Q: What is the target, and what is the starting point? The target is UPF0587 protein v1g245604-like, a eukaryotic protein, and the chain shown may be one domain of it. The binder is a 65-residue designed miniprotein.
Target sequence: MVRLLLRMKADLENVESIEFPTEYTWNVDVTQMGGTEERKGVTFSAAEEFDIPNSRGTANLIIRFDGSKHSATINVEQVKGVTRPYTAADSGQFVPIVAFECRGMEPTKWTPTAGCIVKGSKTSFSDADLAEDWAEFDEAANASVGIYDVEFDFVVHKG
Starting binder: QNIFSRFKTKKQKAFKRKLLREFLFLKAQGASEEELKEFLRNALKAIGIEGSGEEYYQDVLKIVQ

This is the structural model for those sequences.
């Protein structure tokens, strides 16, 4: 088992926060631990749990790789004091936005999907897609809002 | 793909952000689709990019959701 932090970095224009709600669909590429298999573009959500075969546990993502006797799993977690929304003060820095508890596989790439919540000073945008740059006009503030140059990484969490 | 995919330097990225801000402002002030296409054509031509205002407009719409 390894717990990975997904960290995000972005340049923000007039954005107070970016939140990833419980129903957010995570899209990742994964690699088998101790093997050579990979799966690209696998999707899962903290809102969807599945029973692990021959186990009392559940997971948000379950994959059985060829030749493996146990299912590989990922569970979406929030780590108190560590994972948090991306805020205006974070602009240009990496911040842990979510954690993945991984057994038998690990994510190697994140592909953002629609469904994050972007709060401007006066307007919230509830279905933002960060796969590319994102921009909108905040009419209440008479100014544009923008999220640019999204980068990510994965860091082992030792807590 | 997208015309902005070749915008990799700090100056090119800053230009992209200024272009998007002006586009959004013009749209909010009631600029027509044709006026927005002409704006994009002229702005990109000023930095040596020749092409279709329609393609630029569609590429911008992927960002300004």
């Amino acid at each position: 088992m390894v717990r990975l932090l997904l960290r995000m970095k972005a340049d923000l224009e007039n954005v107070e926060s970016i939140e990833f709600p419980t129903e957010y669909t995570w899209n990742v590429d994964v690699t088998q631990m101790g093997g050579t298999e990979e799966r690209k573009g696998v999707t899962f959500s903290a809102a969807e749990e599945f029973d692990i075969p021959n186990s009392r546990g559940t997971a948000n993502l379950i994959i059985r790789f060829d030749g493996s006797k146990h299912s590989a799993t990922i569970n979406v977690e929030q780590v108190k004091g560590v994972t948090r929304p991306y805020t205006a003060a974070d602009s240009g820095q990496f911040v842990p936005i979510v954690a993945f508890e991984c057994r038998g596989m690990e994510p190697t790439k994140w592909t953002p999907t629609a469904g994050c919540i972007v709060k401007g000073s006066k307007t919230s945008f509830s279905d933002a897609d960060l796969a590319e740059d994102w921009a909108e006009f905040d009419e209440a503030a008479n100014a544009s809002v923008g999220i640019y140059d999204v980068e990510f990484d994965f860091v082992v969490h030792k807590g | 793909q997208n015309i902005f995919s070749r915008f990799k330097t700090k100056k090119q990225k800053a230009f992209k952000r200024k272009l998007l801000r002006e586009f959004l402002f013009l749209k909010a002030q009631g600029a027509s689709e044709e006026e927005l296409k002409e704006f994009l054509r002229n702005a990109l031509k000023a930095i040596g990019i020749e092409g279709s205002g329609e393609e630029y407009y569609q590429d911008v719409l992927k960002i300004v959701q």
Where does the binder sit, and what stands behind these statements?

A: The target's site is mostly strand: D11, E13, W134, A135, E136, F137, S144 and Y148, with E132, D133 and D149 in loops. It is rich in acids, with a greasy patch around F137. The binder's helix 1 covers much of it. Its K13 bridges target D149, K16 bridges D133, R17 bridges D11 and D149, and R21 bridges E13. Further along, binder L24, F25 and A28 pack against F137. Near the binder's end, I63 in helix 3 packs on D133 and W134 and pairs backbone to backbone with A135, while Q65, in a loop, packs on W134 and its backbone hydrogen-bonds to E136. No measured affinities support any of this; structures and outcomes alike are computed.

Q: Start with a mutant carrying L24M, F25Y, A28K and V64S. How would these edits change the interaction with the target?

A: They are predicted to weaken it, by a large margin. In the working design, binder L24 packs on target A135, E136 and F137, F25 and A28 pack on F137, and V64 only grazes A135 and E136. The mutant's pose is too uncertain to read new contacts from. A charged lysine probably suits greasy F137 poorly, but four edits arrive together and none can be singled out. The working design stays as it was.

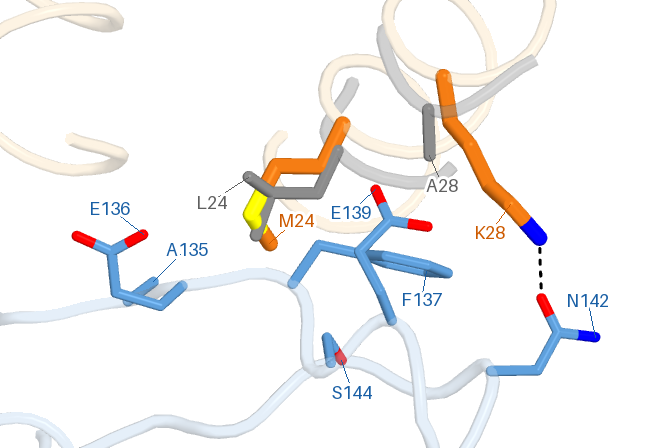
Close-up of L24M and A28K near target A135, E136, F137, E139, N142 and S144, with the old side chains gray, the new ones orange and the target's residues blue. The close-ups each come from a single predicted structure, whose polar contacts are dashed; a bond that most other predictions lack is treated as absent in the text.

Q: Next, K16Y, R17Y and R21K, all on helix 1. True or false: this mutant would outperform the working design in binding the target.

A: False; it is expected to underperform, and badly. The working design's K16 bridges target D133, R17 bridges D11 and D149 while packing on Y148, and R21 bridges E13. No dependable pose shows what replaces them. The two tyrosines remove positive charges that face acids, a likely part of the loss; R21K keeps its charge. None of these edits is kept.

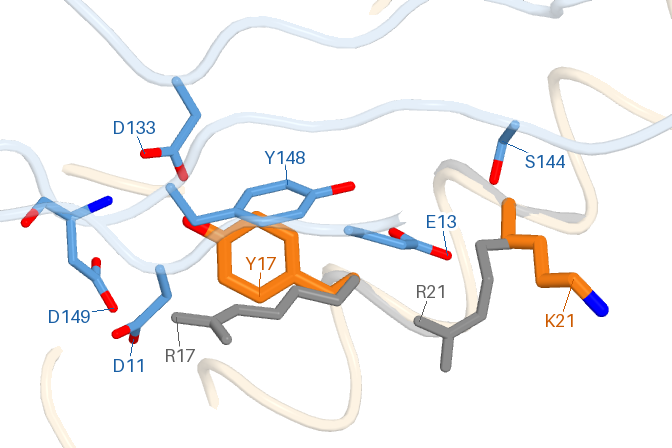
Close-up of R17Y and R21K, laid onto the earlier design's pose, with target D11, E13, D133, S144, Y148 and D149.

Q: Explain what L20F on helix 1 and Q65E in the end loop, made together, do to the binding of the binder.

A: They impair it severely, according to the prediction. Binder L20 merely grazes target Y148, whereas F20 packs on both D133 and Y148. E65, however, loses Q65's packing on W134 and its backbone hydrogen bond to E136, and now only brushes E136. Elsewhere K16 gains a bridge to D149 and K13 loses its own. A negative side chain beside target E136 is probably unwelcome, though the edits aren't separated. The working design is unchanged.

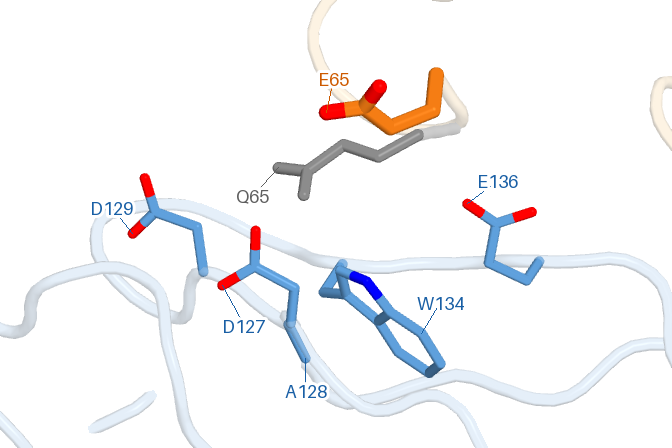
Close-up of Q65E with target D127, A128, D129, W134 and E136.

Q: Now N2S, K13F and F25L. Describe the binding consequence of this mutant.

A: Decline, and a large one by prediction. Binder N2, in a loop, barely meets target E132; K13 packs on and bridges D149; F25 packs on F137. The mutant's placement is too doubtful to give new contacts. F13 has no charge to offer D149, which plausibly hurts, but the trio can't be untangled. The working design keeps N2, K13 and F25.

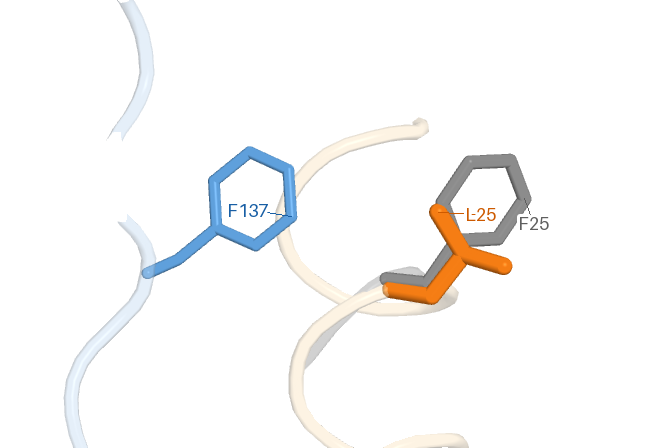
Close-up of F25L with target F137.

Q: Would K13E, F25H and A28S, again on helix 1, hurt how this binder sticks to the target?

A: Yes, they're predicted to hurt a great deal. K13 bridges target D149, and F25 and A28 both pack on F137; in the mutant, none of these positions can be placed reliably. K13E puts a negative charge where a positive one met an acid, so repulsion is a reasonable inference. How much the other two edits add is unknown, and all three are dropped.

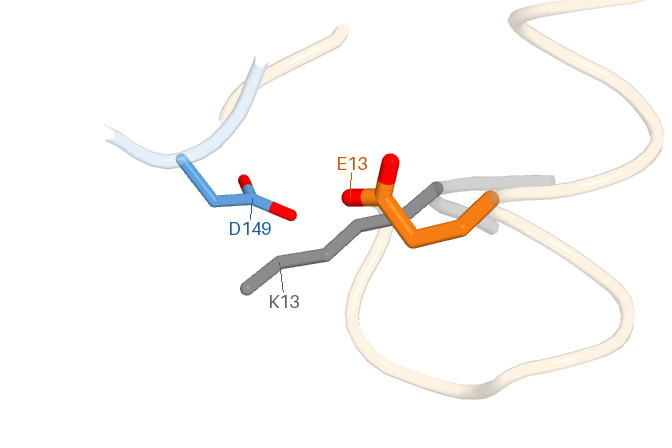
Close-up of K13E with target D149.

Q: I'm deciding whether to order the mutant with A28G and Q65V. Does it bind the target better or worse than the working design?

A: Worse; predicted binding drops sharply. Binder A28 packs on target F137, but G28 makes no lasting contact, probably because glycine has no side chain to offer. V65 still packs on E136, yet loses W134 and the backbone hydrogen bond to E136 seen with Q65. Either edit could carry the loss. The working design stands.

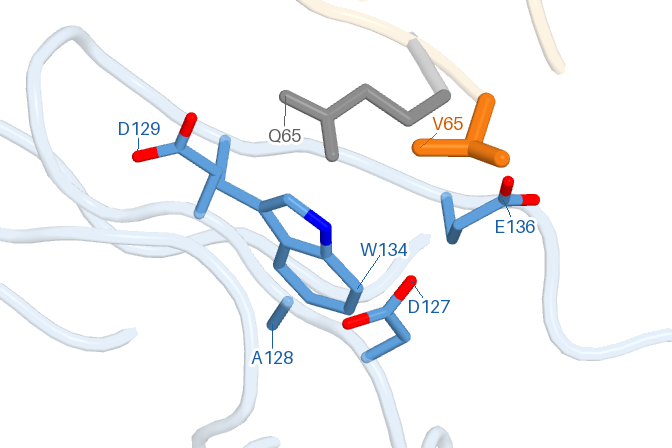
Close-up of Q65V with target D127, A128, D129, W134 and E136.

Q: How would K13R, R17K, F25Y and A28P, combined on helix 1, change the interaction with the target?

A: They would weaken it greatly, the prediction says. The contacts at stake are K13 with target D149, R17 with D11, Y148 and D149, and F25 and A28 with F137. No trustworthy pose shows their replacements. K13R and R17K both preserve positive charge, so suspicion leans toward F25Y and A28P, without proof against either. Nothing is carried forward.

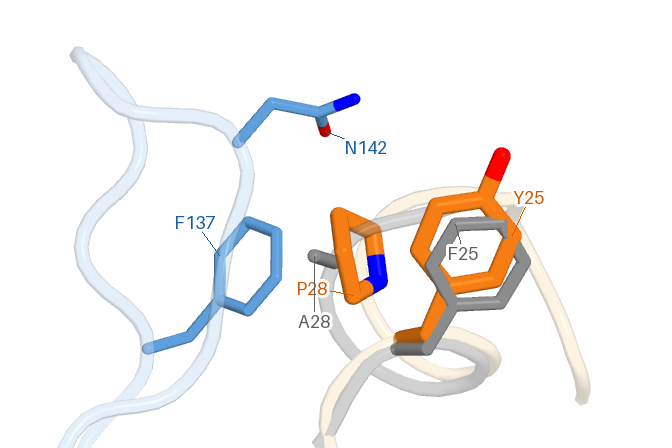
Close-up of F25Y and A28P with target F137 and N142.

Q: Consider K18Q and L20I on helix 1, plus E38A and R41K on helix 2. True or false: this mutant would outperform the working design in binding the target.

A: True, it is predicted to outperform it. Positions 18, 38 and 41 make no steady contact with the target before or after. I20 lightly touches target A135 as well as Y148, where L20 touched only Y148. R21 stops packing on E13 but keeps its salt bridge. These contacts don't explain the gain, so no edit earns the credit. All four join the working design.

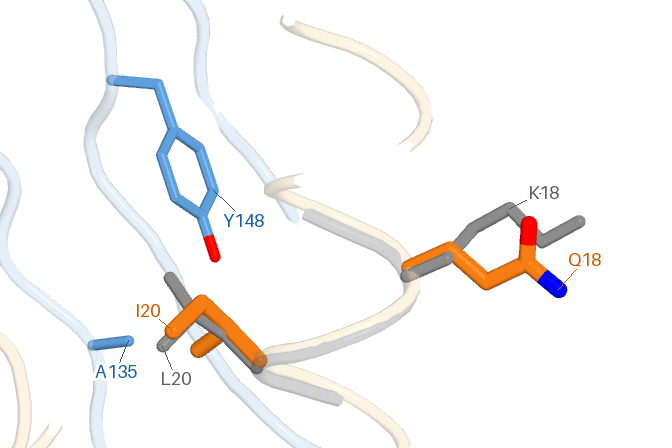
Close-up of L20I and K18Q with target A135 and Y148.

Q: Explain what K16M and R21G on helix 1, with V64I and Q65N in the end loop, do to the binding of the binder.

A: They impair it, with a large predicted loss. In the working design K16 bridges target D133, R21 bridges E13, Q65 packs on E136 and V64 skims A135. The mutant's pose is too unsure to compare. K16M gives up a positive charge facing an acid, a probable contributor among four edits. The working design remains in place.

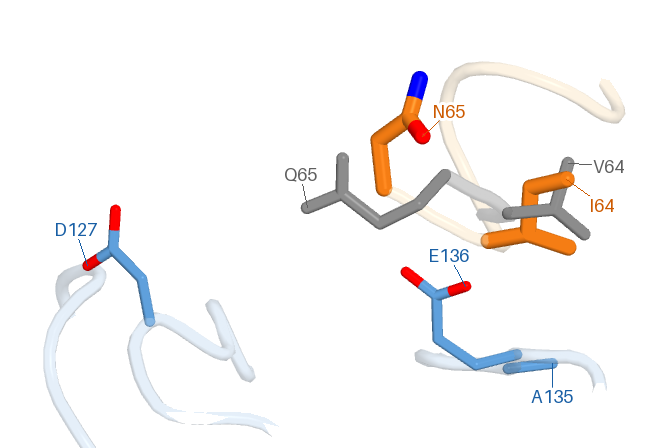
Close-up of Q65N and V64I, laid onto the earlier design's pose, with target D127, A135 and E136.

Q: Now I20F and A28F, both on helix 1. Describe the binding consequence of this mutant.

A: Decline, by prediction, though less drastic than a collapse. Here the new side chains gain contact: F20 packs on target Y148, which I20 only skimmed, and F28 packs on E139 as well as F137. K16 adds a bridge to D149 and R21 packs on E13, but I63 stops packing on W134. Perhaps the bulk of the two rings disturbs the fit elsewhere. I20 and A28 stay.

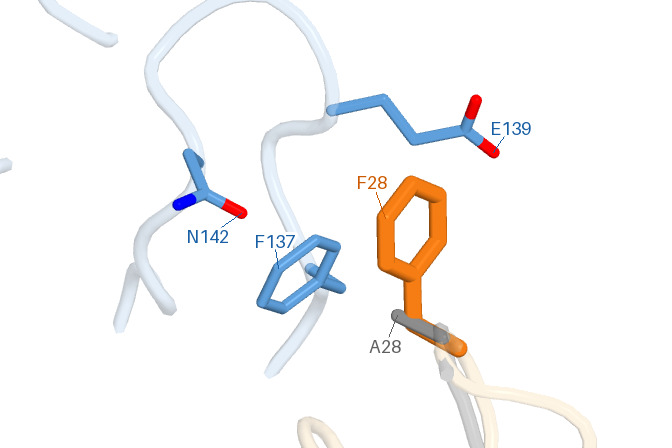
Close-up of A28F with target F137, E139 and N142.

Q: Would K16R, R17M and R21M on helix 1, together with Q65N, hurt how this binder sticks to the target?

A: Yes, and the predicted damage is large. K16 bridges target D133, R17 bridges D11 and D149 and packs on Y148, R21 bridges E13, and Q65 packs on E136. Their replacements can't be located with confidence. K16R keeps its charge, but R17M loses one that met two acids, which likely matters. The shares of blame stay unknown, and the working design is untouched.

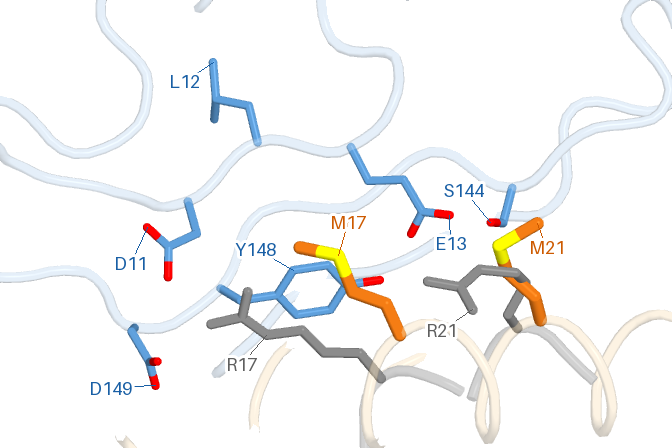
Close-up of R17M and R21M with target D11, L12, E13, S144, Y148 and D149.

Q: I'm deciding whether to order the mutant with K13F, K16M, A28P and V64T. Does it bind the target better or worse than the working design?

A: Worse; binding is predicted to drop steeply. Binder K13 packs on and bridges target D149, K16 bridges D133, A28 packs on F137, and V64 just reaches A135. No firm pose survives for the mutant. Uncharged F13 and M16 can't answer the target's acids as lysines do, a plausible cause that the other edits blur. All four are set aside.

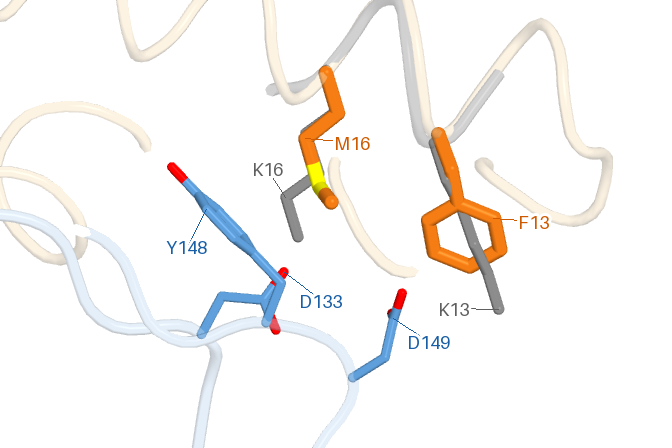
Close-up of K13F and K16M, laid onto the earlier design's pose, with target D133, Y148 and D149.

Q: How would K10P and R21S on helix 1, with G53A on helix 3, change the interaction with the target?

A: They would strengthen it, according to the prediction. S21 trades R21's salt bridge with target E13 for hydrogen bonds to E13 and S144. Around it, K16 adds a bridge to D149, I20 packs on Y148 and L24 packs on S144, while K13 and R17 lose their bridges to D149 and R17 stops packing on D11. A small polar side chain may simply suit this spot. Positions 10 and 53 touch nothing steadily, but their share can't be excluded. All three edits are carried forward.

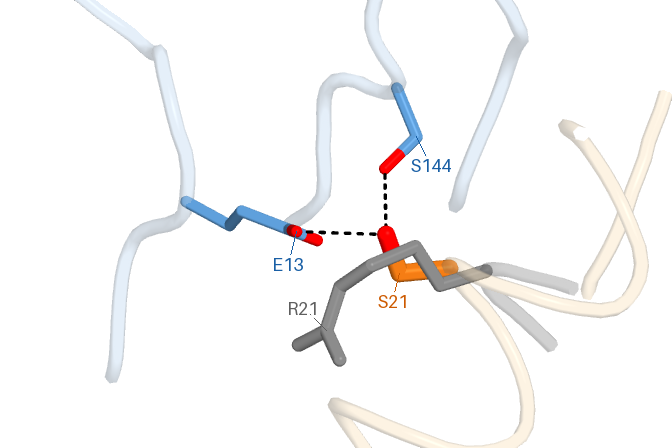
Close-up of R21S with target E13 and S144.

Q: Take K13R and R17K again, this time as a pair. True or false: this mutant would outperform the working design in binding the target.

A: False; the two are expected to tie. R13 packs on target D149 as K13 does, and adds a salt bridge to it. K17 keeps R17's bridge to D11 and its packing on Y148, and also packs on D11. Both edits preserve positive charge, which probably explains the even result. The working design keeps K13 and R17.

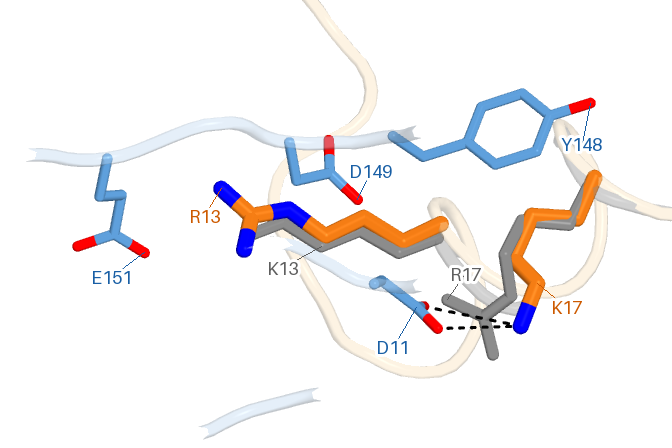
Close-up of R17K and K13R with target D11, Y148, D149 and E151.

Q: Explain what K11E and F25L, both on helix 1, do to the binding of the binder.

A: They enhance it, in the prediction. Position 11 has no steady contact with the target before or after. L25 packs on target F137 just as F25 did, so a greasy side chain seems to serve there without an aromatic ring. Why the mutant comes out ahead, rather than level, isn't visible in the contacts. Both edits enter the working design.

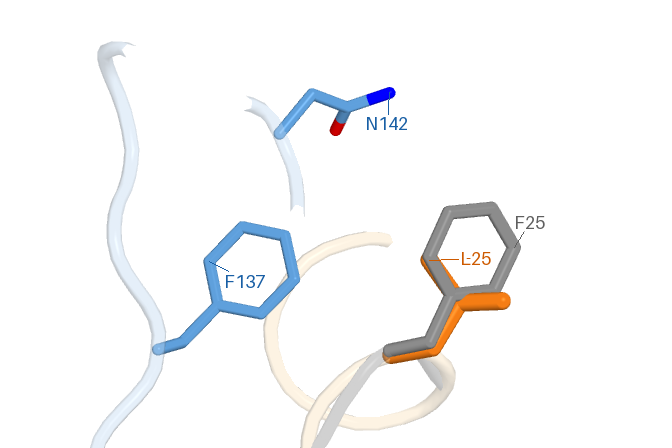
Close-up of F25L with target F137 and N142.

Q: Now S21R on helix 1, A46G on helix 2 and K62R on helix 3. Describe the binding consequence of this mutant.

A: Decline, as predicted. R21 bridges target E13, but S21's hydrogen bonds to E13 and S144 are gone. K16 loses its bridge to D149, I20 its packing on Y148 and L24 its packing on S144; R17 regains D11 packing and a D149 bridge. Position 46 makes no steady contact, and R62 skims E132 and D133 as K62 did. The larger, charged arginine probably unsettles its neighbours' contacts. S21 stays.

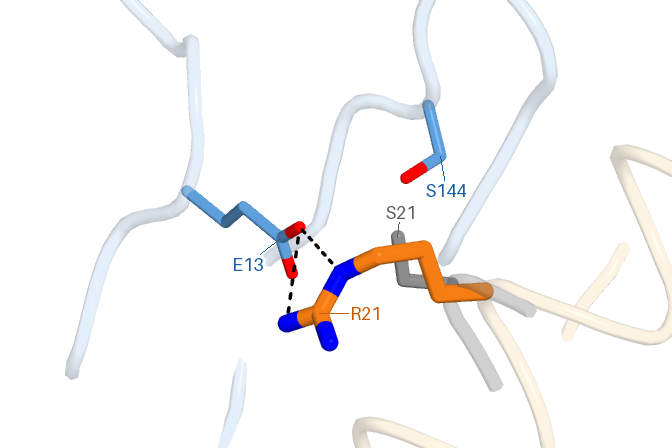
Close-up of S21R with target E13 and S144.

Q: Would S21R paired with E35Q, on helix 2, hurt how this binder sticks to the target?

A: Yes, it's predicted to hurt. R21 packs on and bridges target E13, K13 and R17 each gain a bridge to D149, and R17 packs on D11. Against that, S21's hydrogen bonds vanish, as do K16's bridge to D149, I20's packing on Y148 and L24's on S144. Position 35 has no steady contact either way, so arginine's size and charge again look the likelier problem. The working design holds.

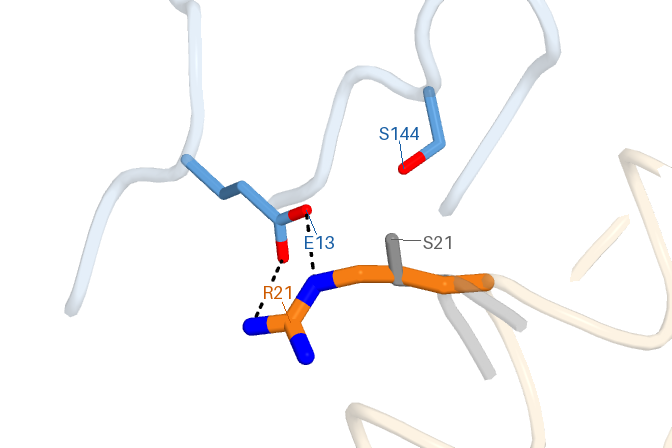
Close-up of S21R with target E13 and S144.

Q: I'm deciding whether to order the mutant with R17D, S21L, L25Y and A28P, all on helix 1. Does it bind the target better or worse than the working design?

A: Worse; predicted binding falls a long way. Binder R17 bridges target D11 and packs on Y148, S21 hydrogen-bonds to E13 and S144, and L25 and A28 pack on F137. The mutant offers no reliable pose in their place. R17D sets a negative charge against an acid, a likely source of trouble, though not an isolated one. None of the four is adopted.

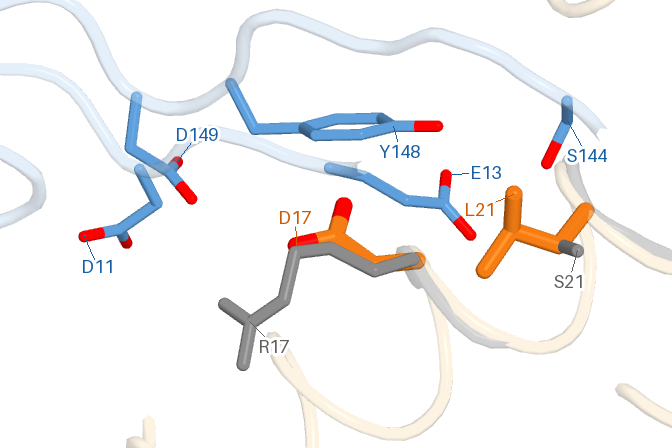
Close-up of R17D and S21L, laid onto the earlier design's pose, with target D11, E13, S144, Y148 and D149.

Q: Which design is the overall best?

A: The one that took in K11E and F25L. It also carries K10P, K18Q, L20I, R21S, E38A, R41K and G53A, and is predicted to bind far better than the start.
Best binder: QNIFSRFKTPEQKAFKRQLISEFLLLKAQGASEEELKAFLKNALKAIGIEGSAEEYYQDVLKIVQ

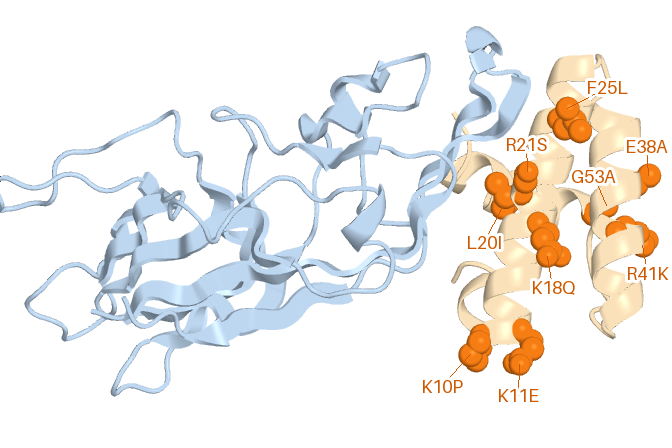
The whole final complex, with the target pale blue, the binder pale orange, and the side chains that differ from the start as orange spheres.

Q: So what does this target want from a binder?

A: The predictions favor positive charge at binder positions 13, 16 and 17, facing target D11, D133 and D149. Lysine and arginine look interchangeable at 13 and 17; at 16, arginine was tried only in a failing group, so it remains open. Acidic or uncharged replacements at these three positions appear only in mutants that lose badly.

At 21, small polar serine is favored over arginine, the best supported of these lessons, since restoring arginine loses twice beside edits with little or no target contact. Position 20 favors isoleucine; phenylalanine gains contact there yet loses both times, in company.

Against F137, the predictions favor leucine at 24 and 25 and alanine at 28. Glycine, serine, proline, lysine and phenylalanine at 28 all sit in losing mutants, though never alone. I63 keeps its contacts with D133, W134 and A135 in the best design and was never edited. Glutamine is the safer choice at 65, where glutamate, valine and asparagine all lose alongside other edits.

What to avoid, then, is negative charge facing the acids, and the assumption that more contact means better binding. Several edits away from the interface came in with improvements, and their share is unresolved.